# Fitting a nanobody to an LSM protein from Giardia

How does a binder grip a surface that offers mostly hydrocarbon side chains and bare backbone? On the LSM domain-containing protein from Giardia intestinalis, the site combines a helix bearing a tryptophan, strands rich in aliphatic residues and methionines, and a loop with a glutamate. Nonpolar groups must be covered closely, while any polar group that loses its water needs a new partner.

Target sequence: MIDATAWLGMELCVHTKKGDVLTGTLLAMEQNGSMILFHVSQQVNTHGNADLEEMLPIKRPSIYINRSDIERILALALPGEVSRPNENVIM

Starting nanobody (VHH): EVQLVESGGGLVQPGRSLTLSCAASGFTSSNIAEGWYRQAPGKQRELVAAIYGSRIWYADSVKGRFTISRDNAKNSIYLQMNSLRPEDTALYYCAALDLSELREYWGQGTQVTVSS

Residues are numbered sequentially along each chain, without an antibody numbering scheme. None of these nanobodies has been made or assayed, so every structure and outcome is a computed prediction. Each round modifies the best design so far, the incumbent, and is judged against it.

## 1. p.Ala50Phe

Predicted binding is weaker with p.Ala50Phe in CDR2. The binder's Ala50 rests its methyl group against target Leu78, whereas the variant cannot be placed reliably on the target. A phenyl ring probably needs more room than this spot allows.

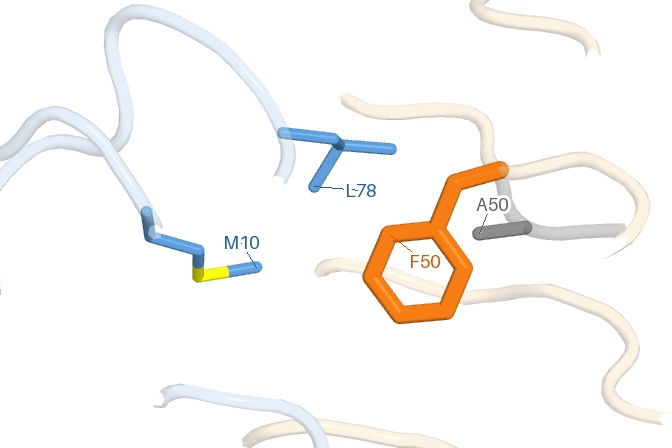
The p.Ala50Phe substitution, with the old side chain in gray, the new one in orange, and target Met10 and Leu78 in blue. The close-ups each come from a single predicted structure, whose polar contacts are dashed; only those that persist from model to model count as bonds in the text.

## 2. p.Leu97Met

In CDR3, p.Leu97Met is predicted to be tolerated, ranking about level with the incumbent. Leu97 lies against target Trp7 and Met10. Methionine keeps Trp7 and exchanges Met10 for Met29, while binder Trp57 gains a hydrogen bond to the backbone of target Pro79. One medium-sized nonpolar side chain seems to serve as well as the other, and Leu97 stays.

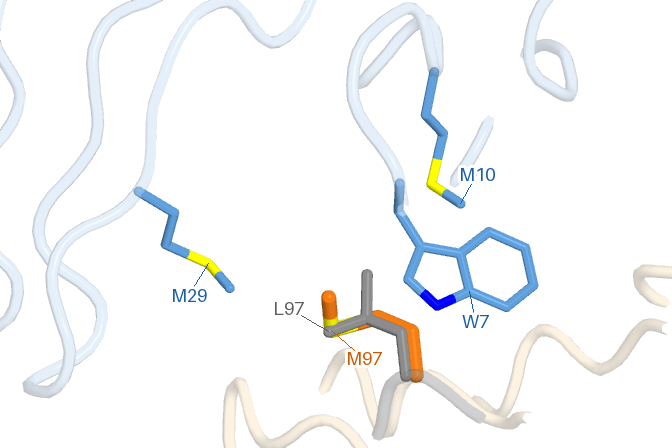
The p.Leu97Met substitution beside target Trp7, Met10 and Met29.

## 3. p.Asn31Arg

The CDR1 substitution p.Asn31Arg ranks worse. Asn31 hydrogen-bonds to the backbone of target Ile73, in a strand, and with arginine no dependable complex emerges. Arginine can also donate hydrogen bonds, but it may be too long to reproduce this one.

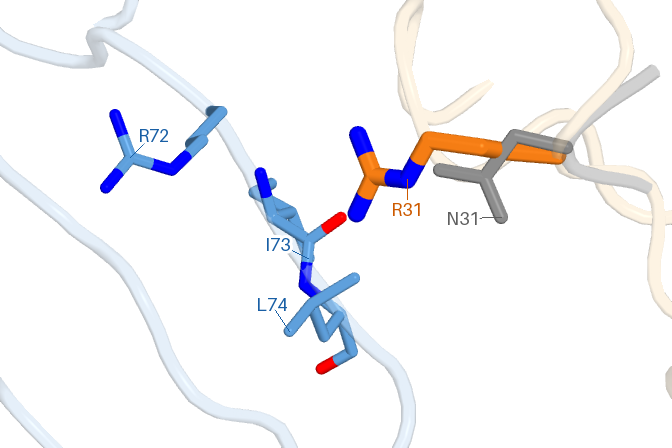
The p.Asn31Arg variant laid onto the incumbent's pose, near target Arg72, Ile73 and Leu74.

## 4. p.Ile56Trp and p.Leu99Arg

Together, p.Ile56Trp in CDR2 and p.Leu99Arg in CDR3 are inferior by the score. Ile56 only grazes target Leu78, and Leu99 lightly brushes target Leu12, Ile73 and Ala75. The variant's binding mode is uncertain. Added bulk at 56 or a charge beside nonpolar strand residues could be responsible, and this round cannot separate them.

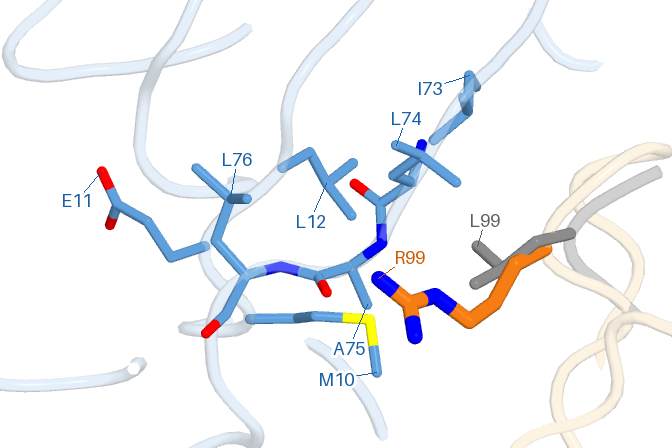
The p.Leu99Arg substitution overlaid on the incumbent's pose, with target residues including Leu12, Ile73 and Ala75.

## 5. p.Leu97Glu

The substitution p.Leu97Glu is predicted to be damaging. Leucine covers target Trp7 and Met10, but glutamate yields no trustworthy arrangement. Since methionine is accepted here, the likely trouble is the cost of stripping water from a carboxylate among nonpolar neighbours.

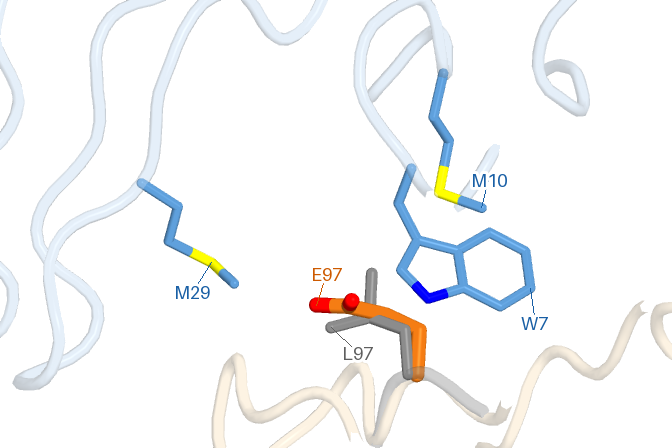
The p.Leu97Glu variant on the incumbent's pose, beside target Trp7, Met10 and Met29.

## 6. p.Asn31Phe

With p.Asn31Phe, predicted binding is weaker. A phenyl ring cannot replace the side-chain hydrogen bond to the backbone of target Ile73, and the variant has no well-defined placement. Taken with the arginine result, this suggests that position 31 suits a compact polar group.

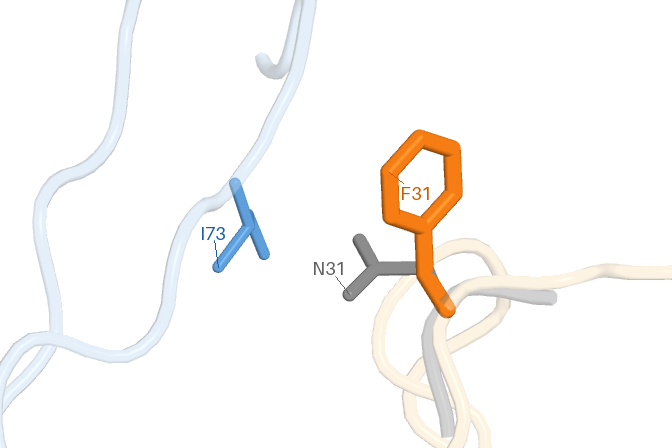
The p.Asn31Phe variant superimposed on the incumbent's pose, next to target Ile73.

## 7. p.Glu34Met

The CDR1 substitution p.Glu34Met ranks far better and gives a new incumbent. Both glutamate and methionine make only glancing contact with target Trp7, so this residue's contacts do not explain the gain. Removing a charge from a sheltered spot near the indole may help, as may better packing within the nanobody.

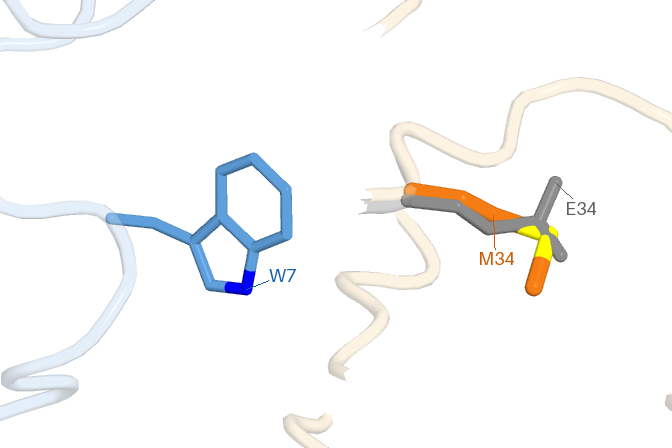
The p.Glu34Met substitution near target Trp7.

## 8. p.Glu104Ser

Against the Met34 incumbent, p.Glu104Ser in CDR3 is inferior by the score. In that incumbent, Glu104 hydrogen-bonds to the backbone of target Ala6 and leans on Trp7. Serine bonds to the backbone of target Asp3 instead, and is apparently too short to cover the tryptophan as well.

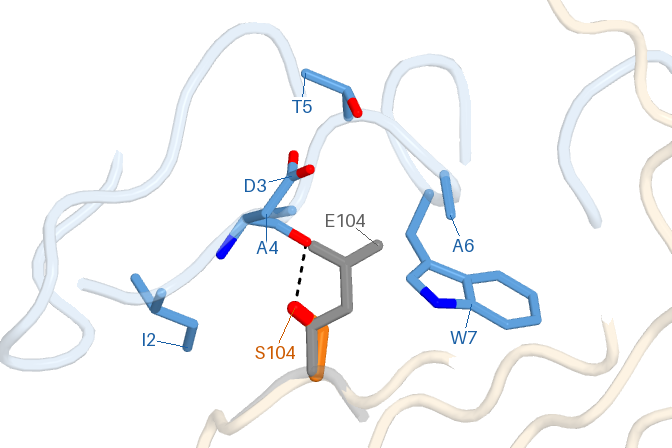
The p.Glu104Ser substitution with target Ile2 through Trp7.

## 9. p.Glu104His

Predicted binding is weaker with p.Glu104His. Histidine settles against target Asp3 and Ala4, giving up both the Ala6 hydrogen bond and the Trp7 contact. Backbone NH groups are often exposed near the start of a helix, which may be why a carboxylate does better here than serine or histidine.

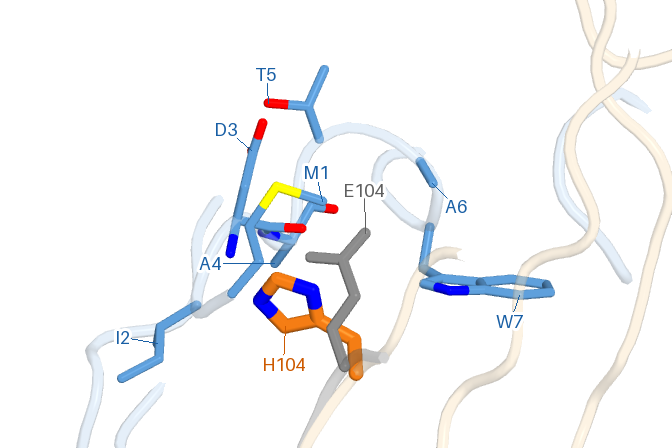
The p.Glu104His substitution with target Met1 through Trp7.

## 10. p.Ser100Ile

In CDR3, p.Ser100Ile ranks worse. Ser100 scarcely reaches target Arg67, whereas Ile100 hydrogen-bonds to it through the binder's backbone. Meanwhile, binder Leu99 loses its packing against target Ala75. That loss may outweigh the new bond, so a substitution's neighbours deserve inspection too.

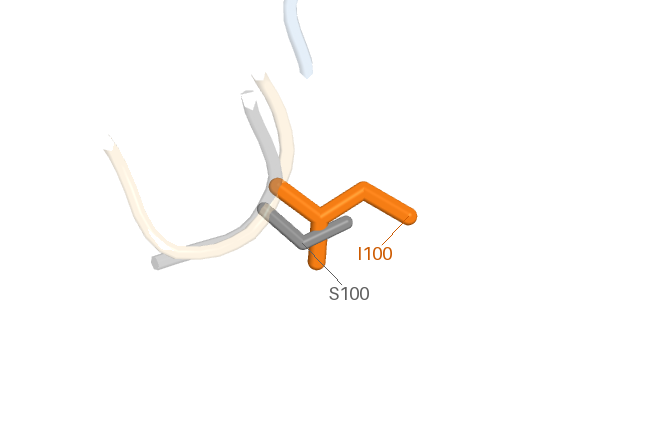
The p.Ser100Ile substitution, with no target residue close enough to be drawn.

## 11. p.Arg55Asn and p.Ile56Leu

The CDR2 pair p.Arg55Asn and p.Ile56Leu is predicted to be severely damaging. Arg55 lies along target Leu76, hydrogen-bonds to its backbone and forms a salt bridge with Glu81, while Ile56 merely skims target Leu78 and Glu81. The variant cannot be docked with confidence. Losing arginine's reach and charge is a plausible cause, although neither substitution is tested alone.

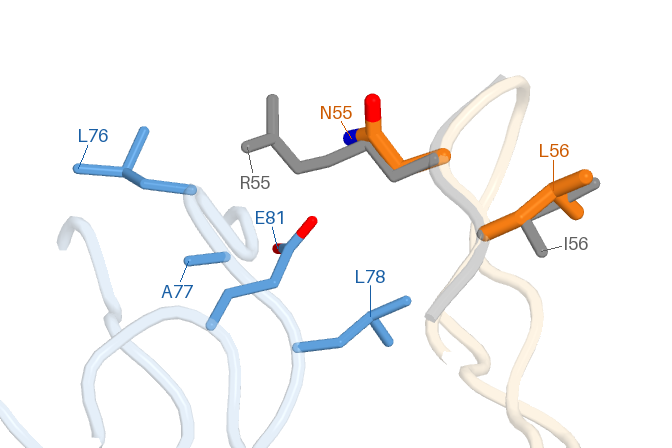
The p.Arg55Asn and p.Ile56Leu variant on the incumbent's pose, with target Leu76, Ala77, Leu78 and Glu81.

## 12. p.Ala96Trp and p.Glu104Leu

Combining p.Ala96Trp and p.Glu104Leu in CDR3 makes predicted binding much weaker. The backbone of Ala96 hydrogen-bonds to target Trp7, and Glu104 engages target Ala6 and Trp7. No reliable pose remains afterwards. Leucine lacks glutamate's hydrogen-bonding group and tryptophan may crowd the helix, so either or both could be at fault.

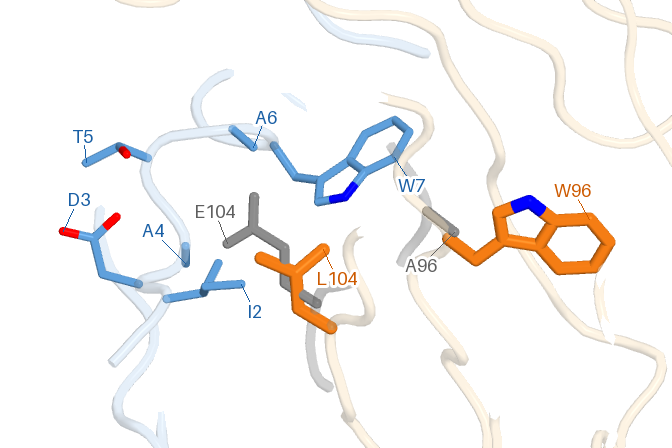
The p.Ala96Trp and p.Glu104Leu substitutions with target Ile2 through Trp7.

## 13. p.Tyr52His

The CDR2 substitution p.Tyr52His ranks far worse. Tyr52 presses against target Ala75 and Leu78 and hydrogen-bonds to the Ala75 backbone. With histidine, the complex is poorly defined. Its smaller, more polar ring probably cannot supply the same coverage and reach.

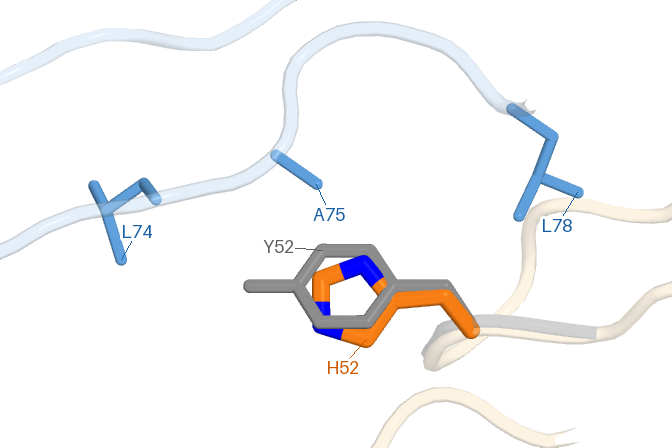
The p.Tyr52His variant laid onto the incumbent's pose, beside target Leu74, Ala75 and Leu78.

## 14. p.Tyr52Phe and p.Leu97Trp

A design carrying p.Tyr52Phe and p.Leu97Trp is greatly inferior by the score. In the incumbent, Tyr52 bonds to the backbone of target Ala75 and Leu97 sits against target Trp7. The variant finds no convincing orientation. Phenylalanine removes the hydroxyl and tryptophan adds considerable bulk, but their shares in the loss are unknown.

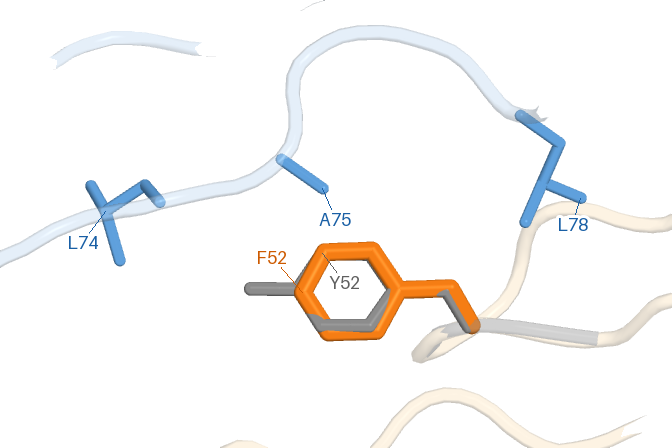
The p.Tyr52Phe substitution overlaid on the incumbent's pose, with target Leu74, Ala75 and Leu78.

## 15. p.Trp57Asn

Predicted binding is stronger with p.Trp57Asn in CDR2, which joins Met34 in the incumbent. Trp57 spreads over target Leu78, Gly80 and Glu81. Asparagine keeps contact with Leu78 and Glu81 and adds a hydrogen bond to the backbone of Pro79. A small amide may suit this loop's exposed backbone and acidic side chain better than a broad ring does.

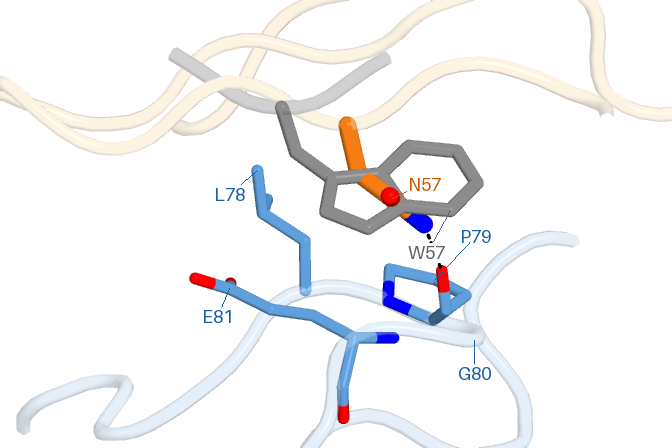
The p.Trp57Asn substitution beside target Leu78, Pro79, Gly80 and Glu81.

## 16. p.Ala33Gly

In CDR1, p.Ala33Gly is predicted to be highly damaging. The methyl group of Ala33 touches target Trp7, and without it the nanobody's placement becomes unreliable. Glycine may both leave a gap and loosen the loop.

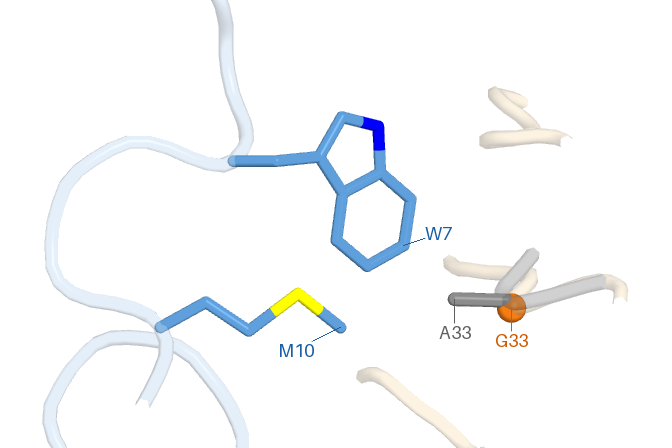
The p.Ala33Gly substitution near target Trp7 and Met10.

## 17. p.Ala33Val and p.Ser100Asp

The pair p.Ala33Val and p.Ser100Asp is predicted to be advantageous, and both are kept. Val33 retains alanine's contact with target Trp7 and also reaches Met10. Asp100 uses its backbone to hydrogen-bond to target Arg67, which serine hardly meets. Elsewhere, binder Ala95, Leu99 and Glu104 gain packing against target Trp7, Ile73 and Ile2, respectively, while Glu104 loses its bond to the Ala6 backbone.

Valine may fill the nonpolar space more fully, and aspartate may complement the arginine's charge, but neither can be credited alone. Ile100 makes a backbone bond to Arg67 too and ranks worse, so that bond is not a sufficient explanation.

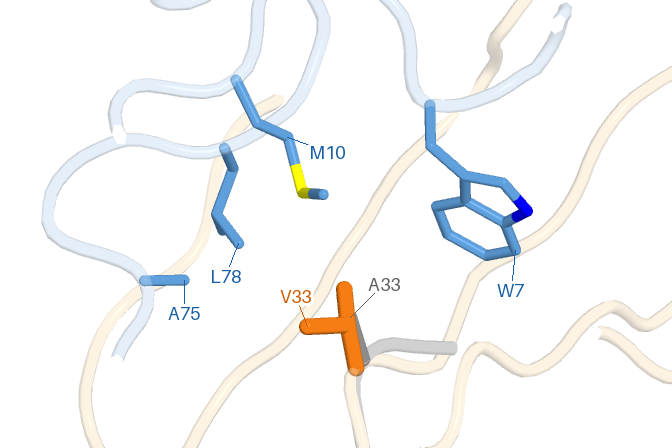
The p.Ala33Val substitution among target Trp7, Met10, Ala75 and Leu78.

## The final incumbent

The best design carries p.Ala33Val, p.Glu34Met, p.Trp57Asn and p.Ser100Asp. It ranks far better than the start, and its interface is predicted with moderate confidence.

Final sequence: EVQLVESGGGLVQPGRSLTLSCAASGFTSSNIVMGWYRQAPGKQRELVAAIYGSRINYADSVKGRFTISRDNAKNSIYLQMNSLRPEDTALYYCAALDLDELREYWGQGTQVTVSS

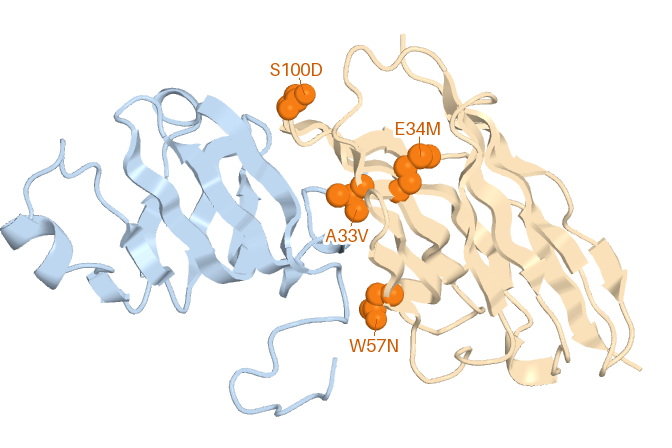
The whole final complex, with the target pale blue, the binder pale orange and the side chains that differ from the start as orange spheres.

## What this target wants from a binder

Around target Trp7, the predictions favor nonpolar side chains of modest size: valine at binder position 33 (tested only with Asp100), methionine over glutamate at 34, and leucine or methionine at 97. Binder Leu99 and Leu102 cover the strands, and the small Ala50 accommodates target Leu78. Framework residues Tyr37, Leu47 and Trp106 also contact the target, though they, like Leu102, are never varied.

The favored polar residues mostly meet target backbone. Binder Asn31 bonds to Ile73, Tyr52 to Ala75, Arg55 to Leu76, Asn57 to Pro79, and Glu104 to Asp3. Glu104 also hydrogen-bonds to target Trp7, Arg55 pairs with target Glu81, and Asp100 sits by target Arg67.

The predictions disfavor a large ring at 50, glycine at 33, a carboxylate at 97, bulky residues at 31, histidine at 52, isoleucine at 100, and serine or histidine at 104. Evidence against removing Arg55 or placing a charge at 99 comes only from paired substitutions and is less certain.